Designing a nanobody against a GIY-YIG nuclease family protein from Nisaea

Target sequence: MANLTLEEFATIVRDLVGMPSMDLAAGRAAGPEPGSYLLLLDIAEPLTIHIKNRDWRLSAGLFVYAGSAHGAGGLKARLRRHFRKKKKPHWHIDRITGEVRAMHALCYQGVSECALCAKLIGSDRFSLPIPRFGSSDCKSCPAHLLELTGA

Starting nanobody, numbered sequentially along the chain: QVQLQESGGGLVQAGGSLRLSCAASGNTSNINPMGWYRQAPGKERELVAGIGRRGRTKYADSVKGRFTISRDNAKNTVYLQMNSLKPEDTAVYYCAVIRILFTPELHYDEYWGQGTQVTVSS

Modelled complex:
């Protein structure tokens, strides 16, 4: 199968989890409200991600990261950080978002990030390149970073 | 509790084939996804191949066309057929599964096999 565009990937994700309250790929800015989001990531080159005492190799491909923003500044502040290329890494996801070729965000209000993850995992369309990535504070999700599978 | 048993590793000449098996036993309800990971000394661990309950697959670029993952849901077993093996495929191969529980909230357990050595000589 030929490589999907990020917009084609976004269509697949919307079909699996439902229509977002905001779609930043359409040029809209998030407000300061709390909510959950899915980052759609186009990773052009393999990355090495160090977690605890282990290095993980992340392949080139299309990925989705599930997160939430309930702190100060809400979705606006959190997504602004994710879209900023030049930043000092604070979260493990920052080492990935700094290296992506392209990125979209789909925002959801009234739906937890774990509910979004459950739909994606249940769809059978995703693999776990790094189990437990981004879910250290969440005991209900096996990972918040998922990689699109082939047909 | 889920127990994983890998088998099928060993020493093989370049160009040869091996078939890895990973059998899950114990409380195996709701196992999804299943996958093979590998790690050579001093290298990153990487997902080699993954397979969902309905058979959708993902492969690392380095193994596409040479490796085939499959699963037998009745036996809770995942297989990795490795053809056209190269010295670069030398690693410990680990089977991993996620057991997912839907009890008003999603809950999961992660299980790893002990690993099986694959050594490809030139």
């Amino acid at each position: 199968m030929a490589n999907l565009t990020l917009e084609e990937f976004a269509t697949i994700v919307r079909d699996l989890v439902g229509m977002p309250s905001m779609d930043l790929a359409a040029g809209r800015a998030a407000g300061p409200e709390p909510g959950s989001y899915l980052l759609l990531l186009d990773i052009a080159e393999p990355l090495t991600i160090h977690i605890k005492n282990r290095d993980w190799r992340l392949s080139a491909g299309l990925f989705v990261y599930a997160g939430s923003a309930h702190g100060a500044g809400g979705l606006k502040a959190r997504l602004r950080r994710h879209f900023r290329k030049k930043k000092k890494p604070h979260w493990h996801i920052d080492r990935i978002t700094g290296e992506v070729r392209a990125m979209h965000a789909l925002c959801y209000q009234g739906v937890s990030e774990c509910a979004l993850c459950a739909k994606l995992i249940g769809s059978d369309r995703f693999s776990l390149p790094i189990p437990r990535f981004g879910s250290s504070d969440c005991k209900s999700c096996p990972a918040h970073l998922l990689e699109l599978t082939g047909a | 509790q889920v127990q994983l048993q890998e088998s099928g590793g060993g020493l093989v000449q370049a160009g040869g084939s091996l078939r890895l098996s990973c059998a899950a036993s114990g409380n195996t309800s709701n196992i999804n996804p299943m996958g093979w990971y590998r790690q050579a000394p001093g290298k990153e661990r990487e997902l080699v191949a993954g397979i969902g309950r309905r058979g959708r697959t993902k492969y690392a670029d380095s193994v596409k066309g040479r490796f085939t993952i499959s699963r037998d849901n009745a036996k809770n077993t995942v297989y990795l057929q490795m053809n056209s093996l190269k010295p670069e495929d030398t690693a410990v191969y680990y089977c991993a599964v996620i057991r997912i529980l839907f009890t008003p909230e999603l809950h999961y357990d992660e299980y790893w096999g002990q690993g099986t050595q694959v050594t490809v000589s030139s």

All structures and binding outcomes described here are computed predictions, not measurements.

1. Would dropping I98V, in the binder's CDR3 loop, mean missing a better binder? Result: No, predicted binding declines sharply from the starting design, which remains the reference, the best design so far. I98 rests against target L128 and P142, whereas the valine variant cannot be placed reliably on the target. Valine is one carbon smaller, so in this sequence it may leave a hydrophobic patch underfilled.

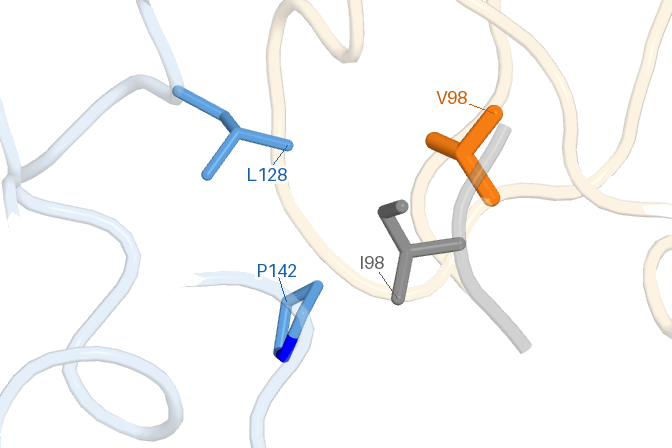
I98V with target L128 and P142, showing the old side chain in gray, the new one in orange and target residues in blue. These views use one predicted model apiece and draw its polar contacts as dashes; the discussion ignores those that don't recur across predictions.

2. Does P33F, in CDR1, improve recognition of the target? Result: No, predicted recognition is about the same, and the swap is not kept. Proline lies against target L128, and phenylalanine holds that contact while also reaching target S127. Covering a little more surface here appears to bring no net benefit.

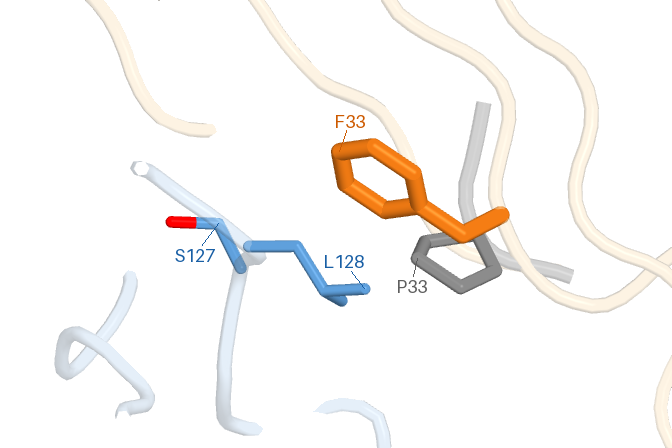
P33F beside target S127 and L128.

3. How does predicted affinity change with Y108N, in CDR3? Result: It falls steeply, so the reference stands. The tyrosine lies along the target loop formed by S140, C141 and P142, and with asparagine no convincing bound arrangement emerges. A small polar amide probably cannot replace the broad surface of an aromatic ring.

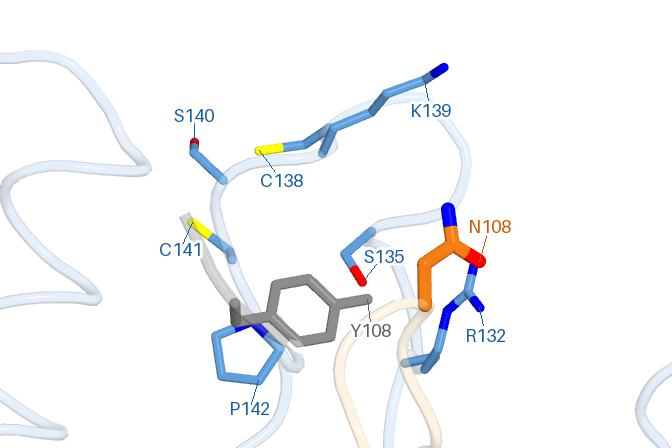
Y108N laid onto the reference's pose, with target residues including S140, C141 and P142.

4. Does R56N, in CDR2, make this a weaker binder? Result: Yes, it is predicted to be much weaker, and arginine stays. Binder R56 leans on target D124 and R125, despite sharing a positive charge with the latter. Asparagine would remove that repulsion, yet the modelled complex becomes uncertain. The long arginine side chain may contribute more through packing than it costs in charge.

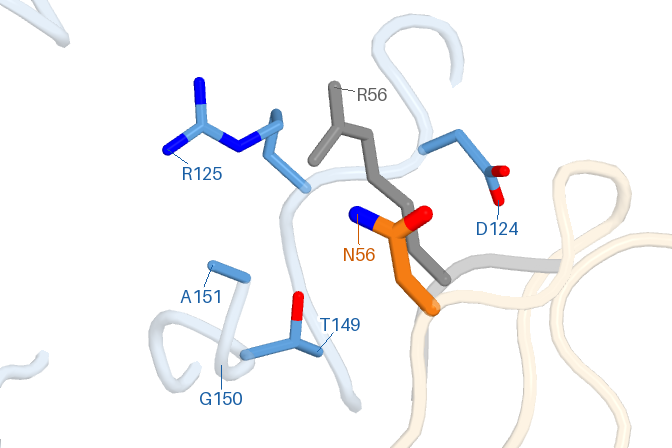
R56N near target D124, R125, T149, G150 and A151.

5. Is binding preserved with E110F, in CDR3? Result: Yes, predicted binding is essentially unchanged, and the reference stays as it is. Glutamate sits against target R132, while phenylalanine meets target L128 and P131 instead. These nonpolar neighbours suit a ring, but exchanging one contact surface for another seems to be an even trade.

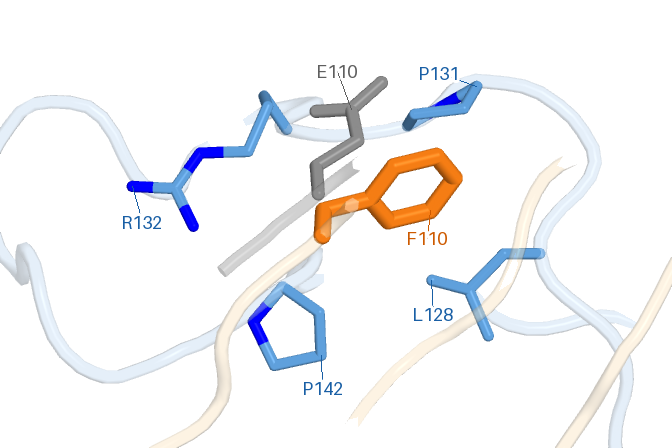
E110F among target L128, P131, R132 and P142.

6. Does Y108R, in CDR3, improve complementarity at the interface? Result: No, predicted binding is far worse, and the swap is discarded. Where tyrosine covers target S140, C141 and P142, the arginine variant has no dependable position on the target. Arginine is large but also flexible and charged, which suggests that size alone does not satisfy this site.

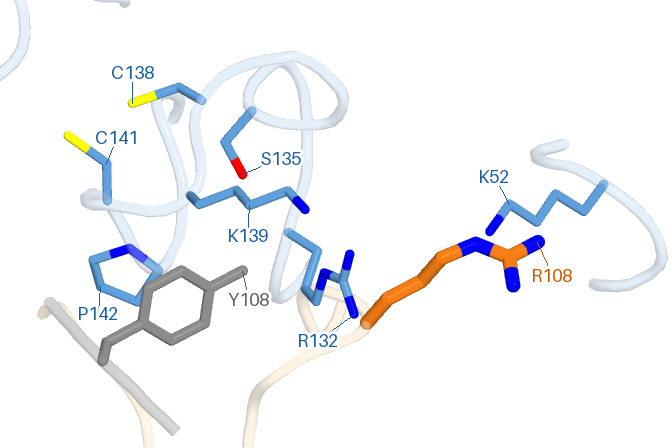
Y108R laid onto the reference's pose, with target residues including R132, K139, C141 and P142.

7. If the binder's CDR2 swap R54S were left off the panel, would a better design be missed? Result: Yes, it is predicted to bind better and becomes the reference. The arginine lies against target D124 and hydrogen-bonds to the backbone of target S123. Serine gives up those contacts, keeps the bond from its own backbone to D124, and adds a side-chain hydrogen bond to that same aspartate. Binder N32 now bonds to D124 too. A small hydroxyl side chain plausibly lets the loops settle around the carboxylate.

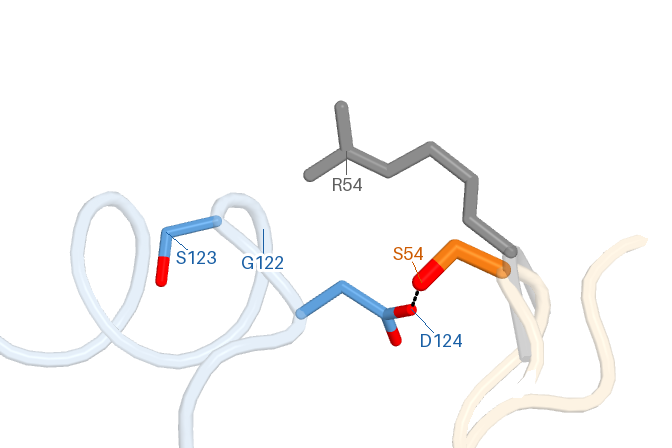
Binder R54S beside target G122, S123 and D124.

8. Does L106V, in CDR3, give better recognition of the target? Result: No, modelled recognition hardly changes, so leucine is retained. Leucine only grazes target A118 and S140, and valine just brushes S140. Neighbouring binder H107 also loses its contact with target K139, with no evident penalty. Position 106 appears to sit at the margin of the interface.

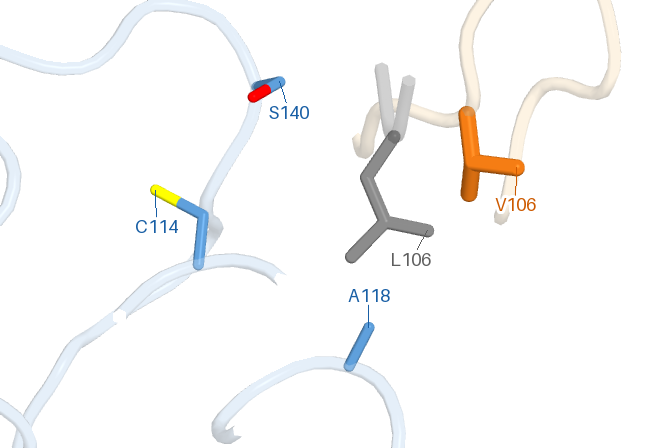
L106V near target C114, A118 and S140.

9. What happens to predicted affinity with E110I, in CDR3? Result: It rises, and the reference now carries both R54S and E110I. Isoleucine keeps the contact that glutamate makes with target R132 and adds target P142, a good partner for a branched hydrocarbon. The phenylalanine of step 5 is also hydrophobic but sits elsewhere and brings no gain. Shape may therefore matter, although that step lacks R54S and the comparison is imperfect.

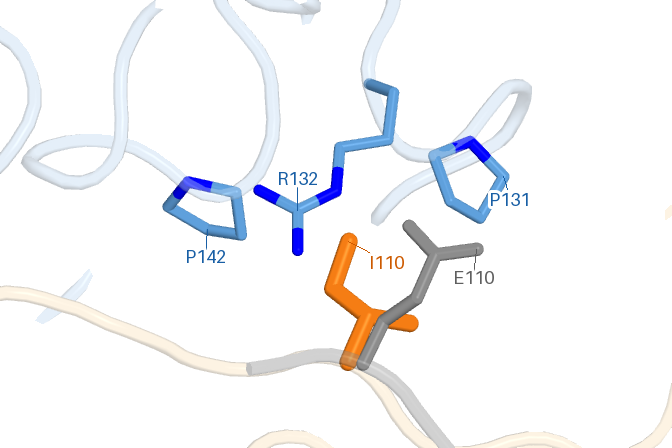
E110I with target P131, R132 and P142.

10. Might R56V, in CDR2, weaken the binder? Result: Yes, predicted binding is weaker, and the swap is set aside. In this reference, binder R56 lies against target R125 and hydrogen-bonds to the backbone of target G150. Valine touches target T149 instead. Binder T57 loses its backbone bond to G150, although binder K58 picks up target S127. Together with step 4, this suggests that short side chains, polar or not, lack the reach this position needs.

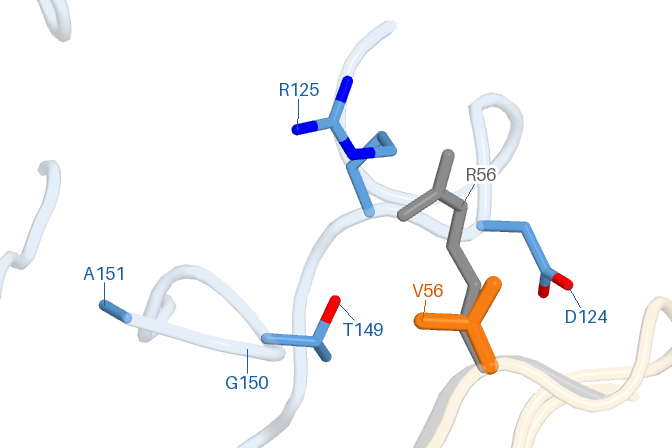
R56V with target D124, R125, T149, G150 and A151.

11. Does binding hold up with G52K, in CDR2? Result: No, it is predicted to be greatly reduced, and glycine remains. G52 makes only glancing contact with target D124, and the lysine variant yields no trustworthy complex. A positive charge near an aspartate looks attractive, but there may be no room for a long side chain, or the loop may rely on glycine's flexibility.

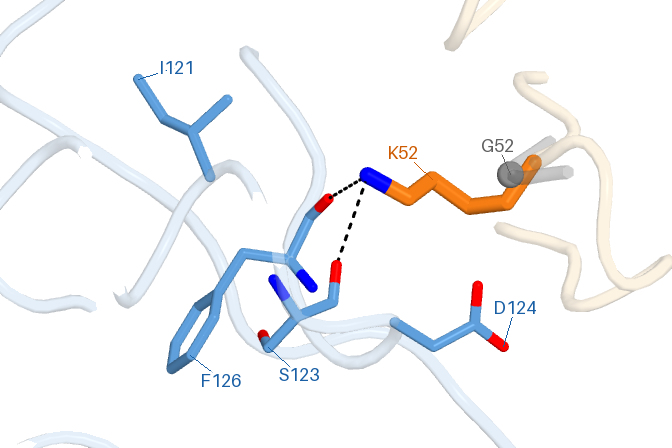
G52K near target I121, S123, D124 and F126.

12. Does H107Y, in CDR3, make a better fit with the target? Result: No, computed binding worsens, leaving the reference in place. Histidine rests on target K139, whereas the larger tyrosine rests on target S140. The K139 contact also disappears in step 8 without harm, so its loss alone does not explain this result.

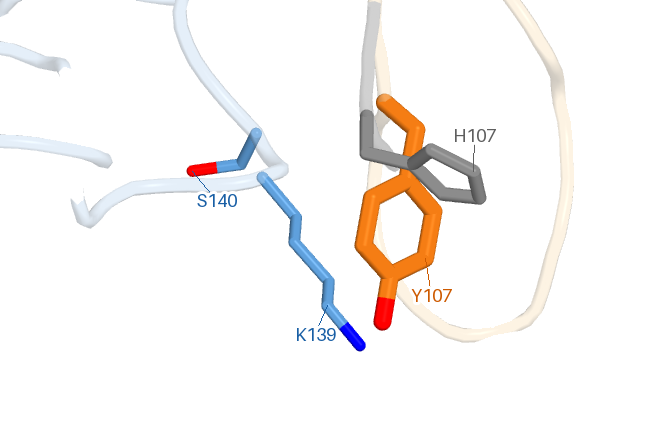
H107Y beside target K139 and S140.

13. Would passing over D109Q, in CDR3, mean overlooking a better binder? Result: No, predicted binding drops a long way, and aspartate is kept. Neither residue makes a lasting contact with the target. Elsewhere, binder Y108 gains packing and a hydrogen bond with target A118. However, binder E44 loses a salt bridge to target R57, binder E46 stops packing against that arginine, and binder R56 loses its bond to target G150. D109 may help hold CDR3 in a shape that seats the whole nanobody, but its own contacts offer no explanation.

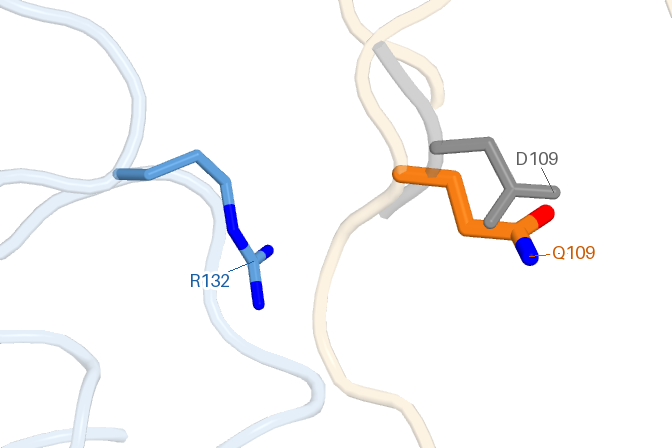
D109Q with target R132.

14. Is the target recognized better with Y108F, in CDR3? Result: No, predicted recognition is much the same, and the reference keeps tyrosine. Y108 here contacts target I121, S140, C141 and P142, with a backbone-to-backbone hydrogen bond to target K139. Phenylalanine contacts target A118, I121 and P142, and its backbone bond shifts to target S140, which binder H107 now touches as well. The ring seems to matter more than the hydroxyl.

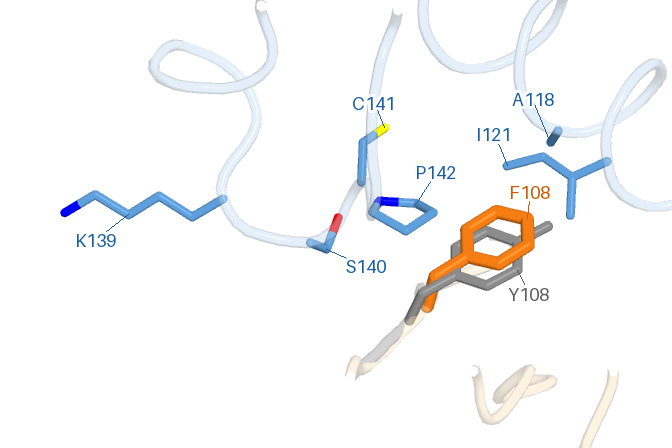
Y108F among target A118, I121, K139, S140, C141 and P142.

15. How does predicted affinity respond to Y108D, in CDR3? Result: It falls by a wide margin, and the swap goes no further. Tyrosine spans target I121 and the target loop from S140 to P142, while the aspartate variant settles into no clear binding mode. A short, charged side chain is probably costly to bury there. Of the replacements tried at 108, only the aromatic one preserves predicted binding.

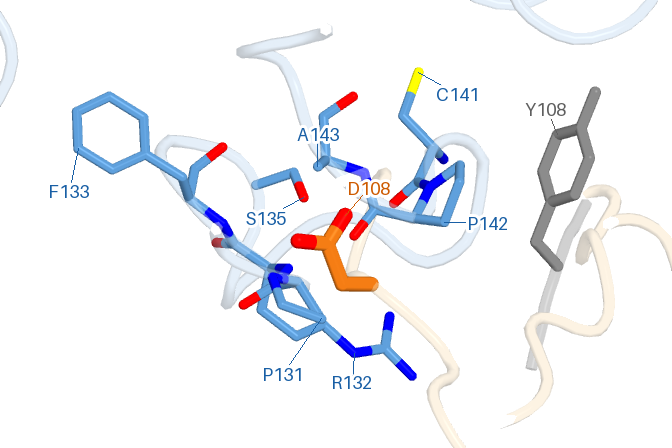
Y108D laid onto the reference's pose, with target residues including P131, R132, C141 and P142.

16. Is the binder any weaker with R53K, in CDR2? Result: No, it is predicted to be roughly equivalent, and the reference is unchanged. Both residues hydrogen-bond to target D124 through their backbone. Exchanging one long, positive side chain for another leaves that bond intact, which likely accounts for the tolerance.

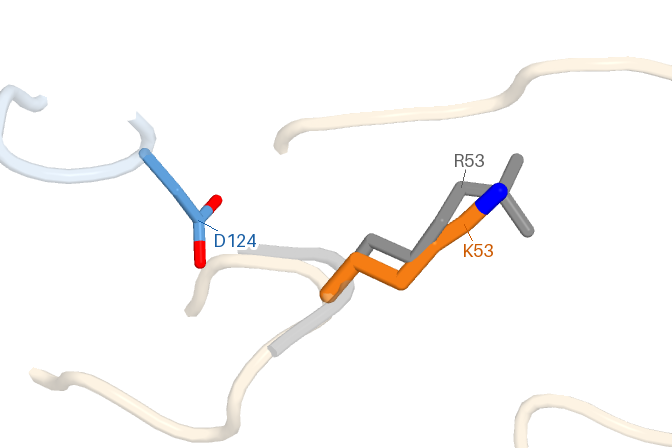
R53K beside target D124.

17. Is binding preserved when the CDR3 swap I98V is made on the present reference? Result: It is preserved and improved in the prediction, so I98V joins R54S and E110I. Valine keeps isoleucine's contact with target P142 and gives up target L128, while the backbone of binder Y108 gains a hydrogen bond to target R132. The same swap fares far worse in step 1, so its effect depends on one or both of the swaps kept since. Perhaps, with binder I110 also against P142, a smaller residue at 98 lets CDR3 sit more snugly.

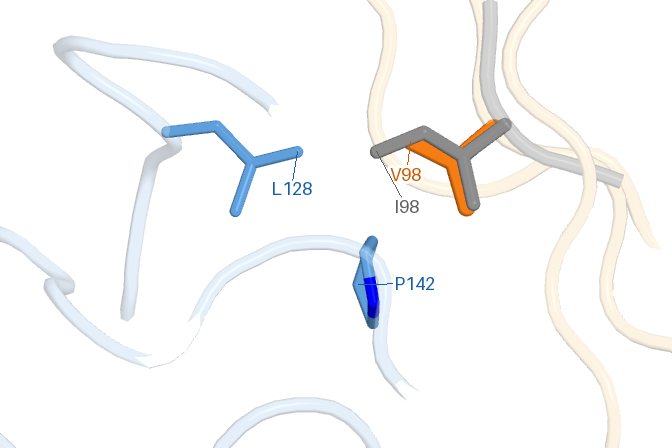
I98V beside target L128 and P142.

18. Does the binder's CDR2 swap S54H improve the match between the surfaces? Result: No, predicted binding worsens, and serine stays. Histidine retains the backbone hydrogen bond to target D124, but its side chain merely rests against the aspartate where serine's bonds to it. Arginine at this position also lacks that side-chain bond, supporting the idea that a small, well-placed donor suits the site.

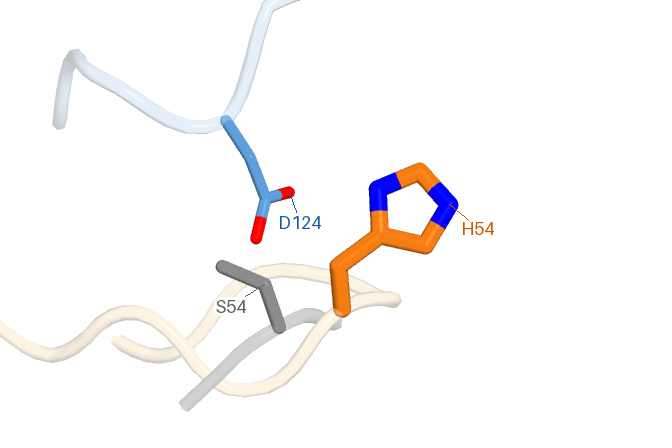
Binder S54H beside target D124.

The best design overall comes from step 17 and carries R54S, I98V and E110I. It is predicted to bind far better than the starting nanobody, and its interface is modelled with confidence.

Final sequence: QVQLQESGGGLVQAGGSLRLSCAASGNTSNINPMGWYRQAPGKERELVAGIGRSGRTKYADSVKGRFTISRDNAKNTVYLQMNSLKPEDTAVYYCAVVRILFTPELHYDIYWGQGTQVTVSS

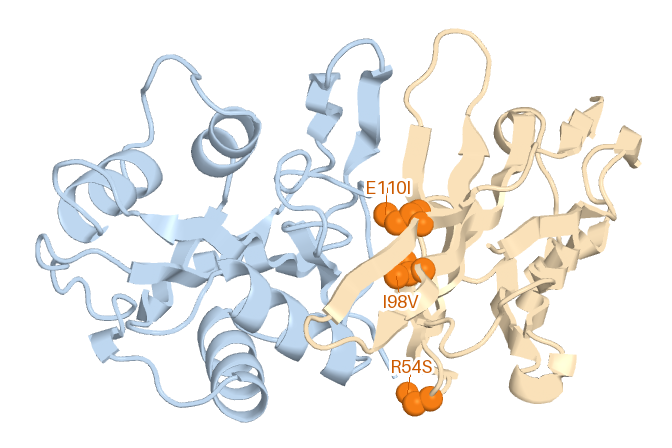
The whole final complex, with the target in pale blue, the binder in pale orange and the side chains changed by R54S, I98V and E110I as orange spheres.

What does this target want from a binder? The predictions favor hydrogen-bond donors around target D124, supplied by binder N32, the backbones of binder residues 53 and 54, and a serine side chain at 54. Nearby, they favor arginine at binder 56, even beside target R125, while binder T57 bonds to the backbone of target G150 and binder K58 forms a salt bridge with target E147. Around target P142, they favor a largely nonpolar CDR3 cluster, with an aromatic ring at 108, isoleucine at 110 and, with the other kept swaps in place, valine at 98.

The framework carries the rest of the modelled interface, although no step tests it. Binder Y37 and W112 lay their rings against target W56 and P131, and binder L47 meets target P129. Binder Q39, E44, R45 and E46 line the target strand from R54 to R57, with backbone hydrogen bonds from R45 and a salt bridge from E46.

In the binder, the predictions disfavor polar or charged replacements for the ring at 108, short side chains at 56, bulky ones at 54, lysine at 52 and tyrosine at 107. They also favor keeping D109, even though it has no stable contact with the target.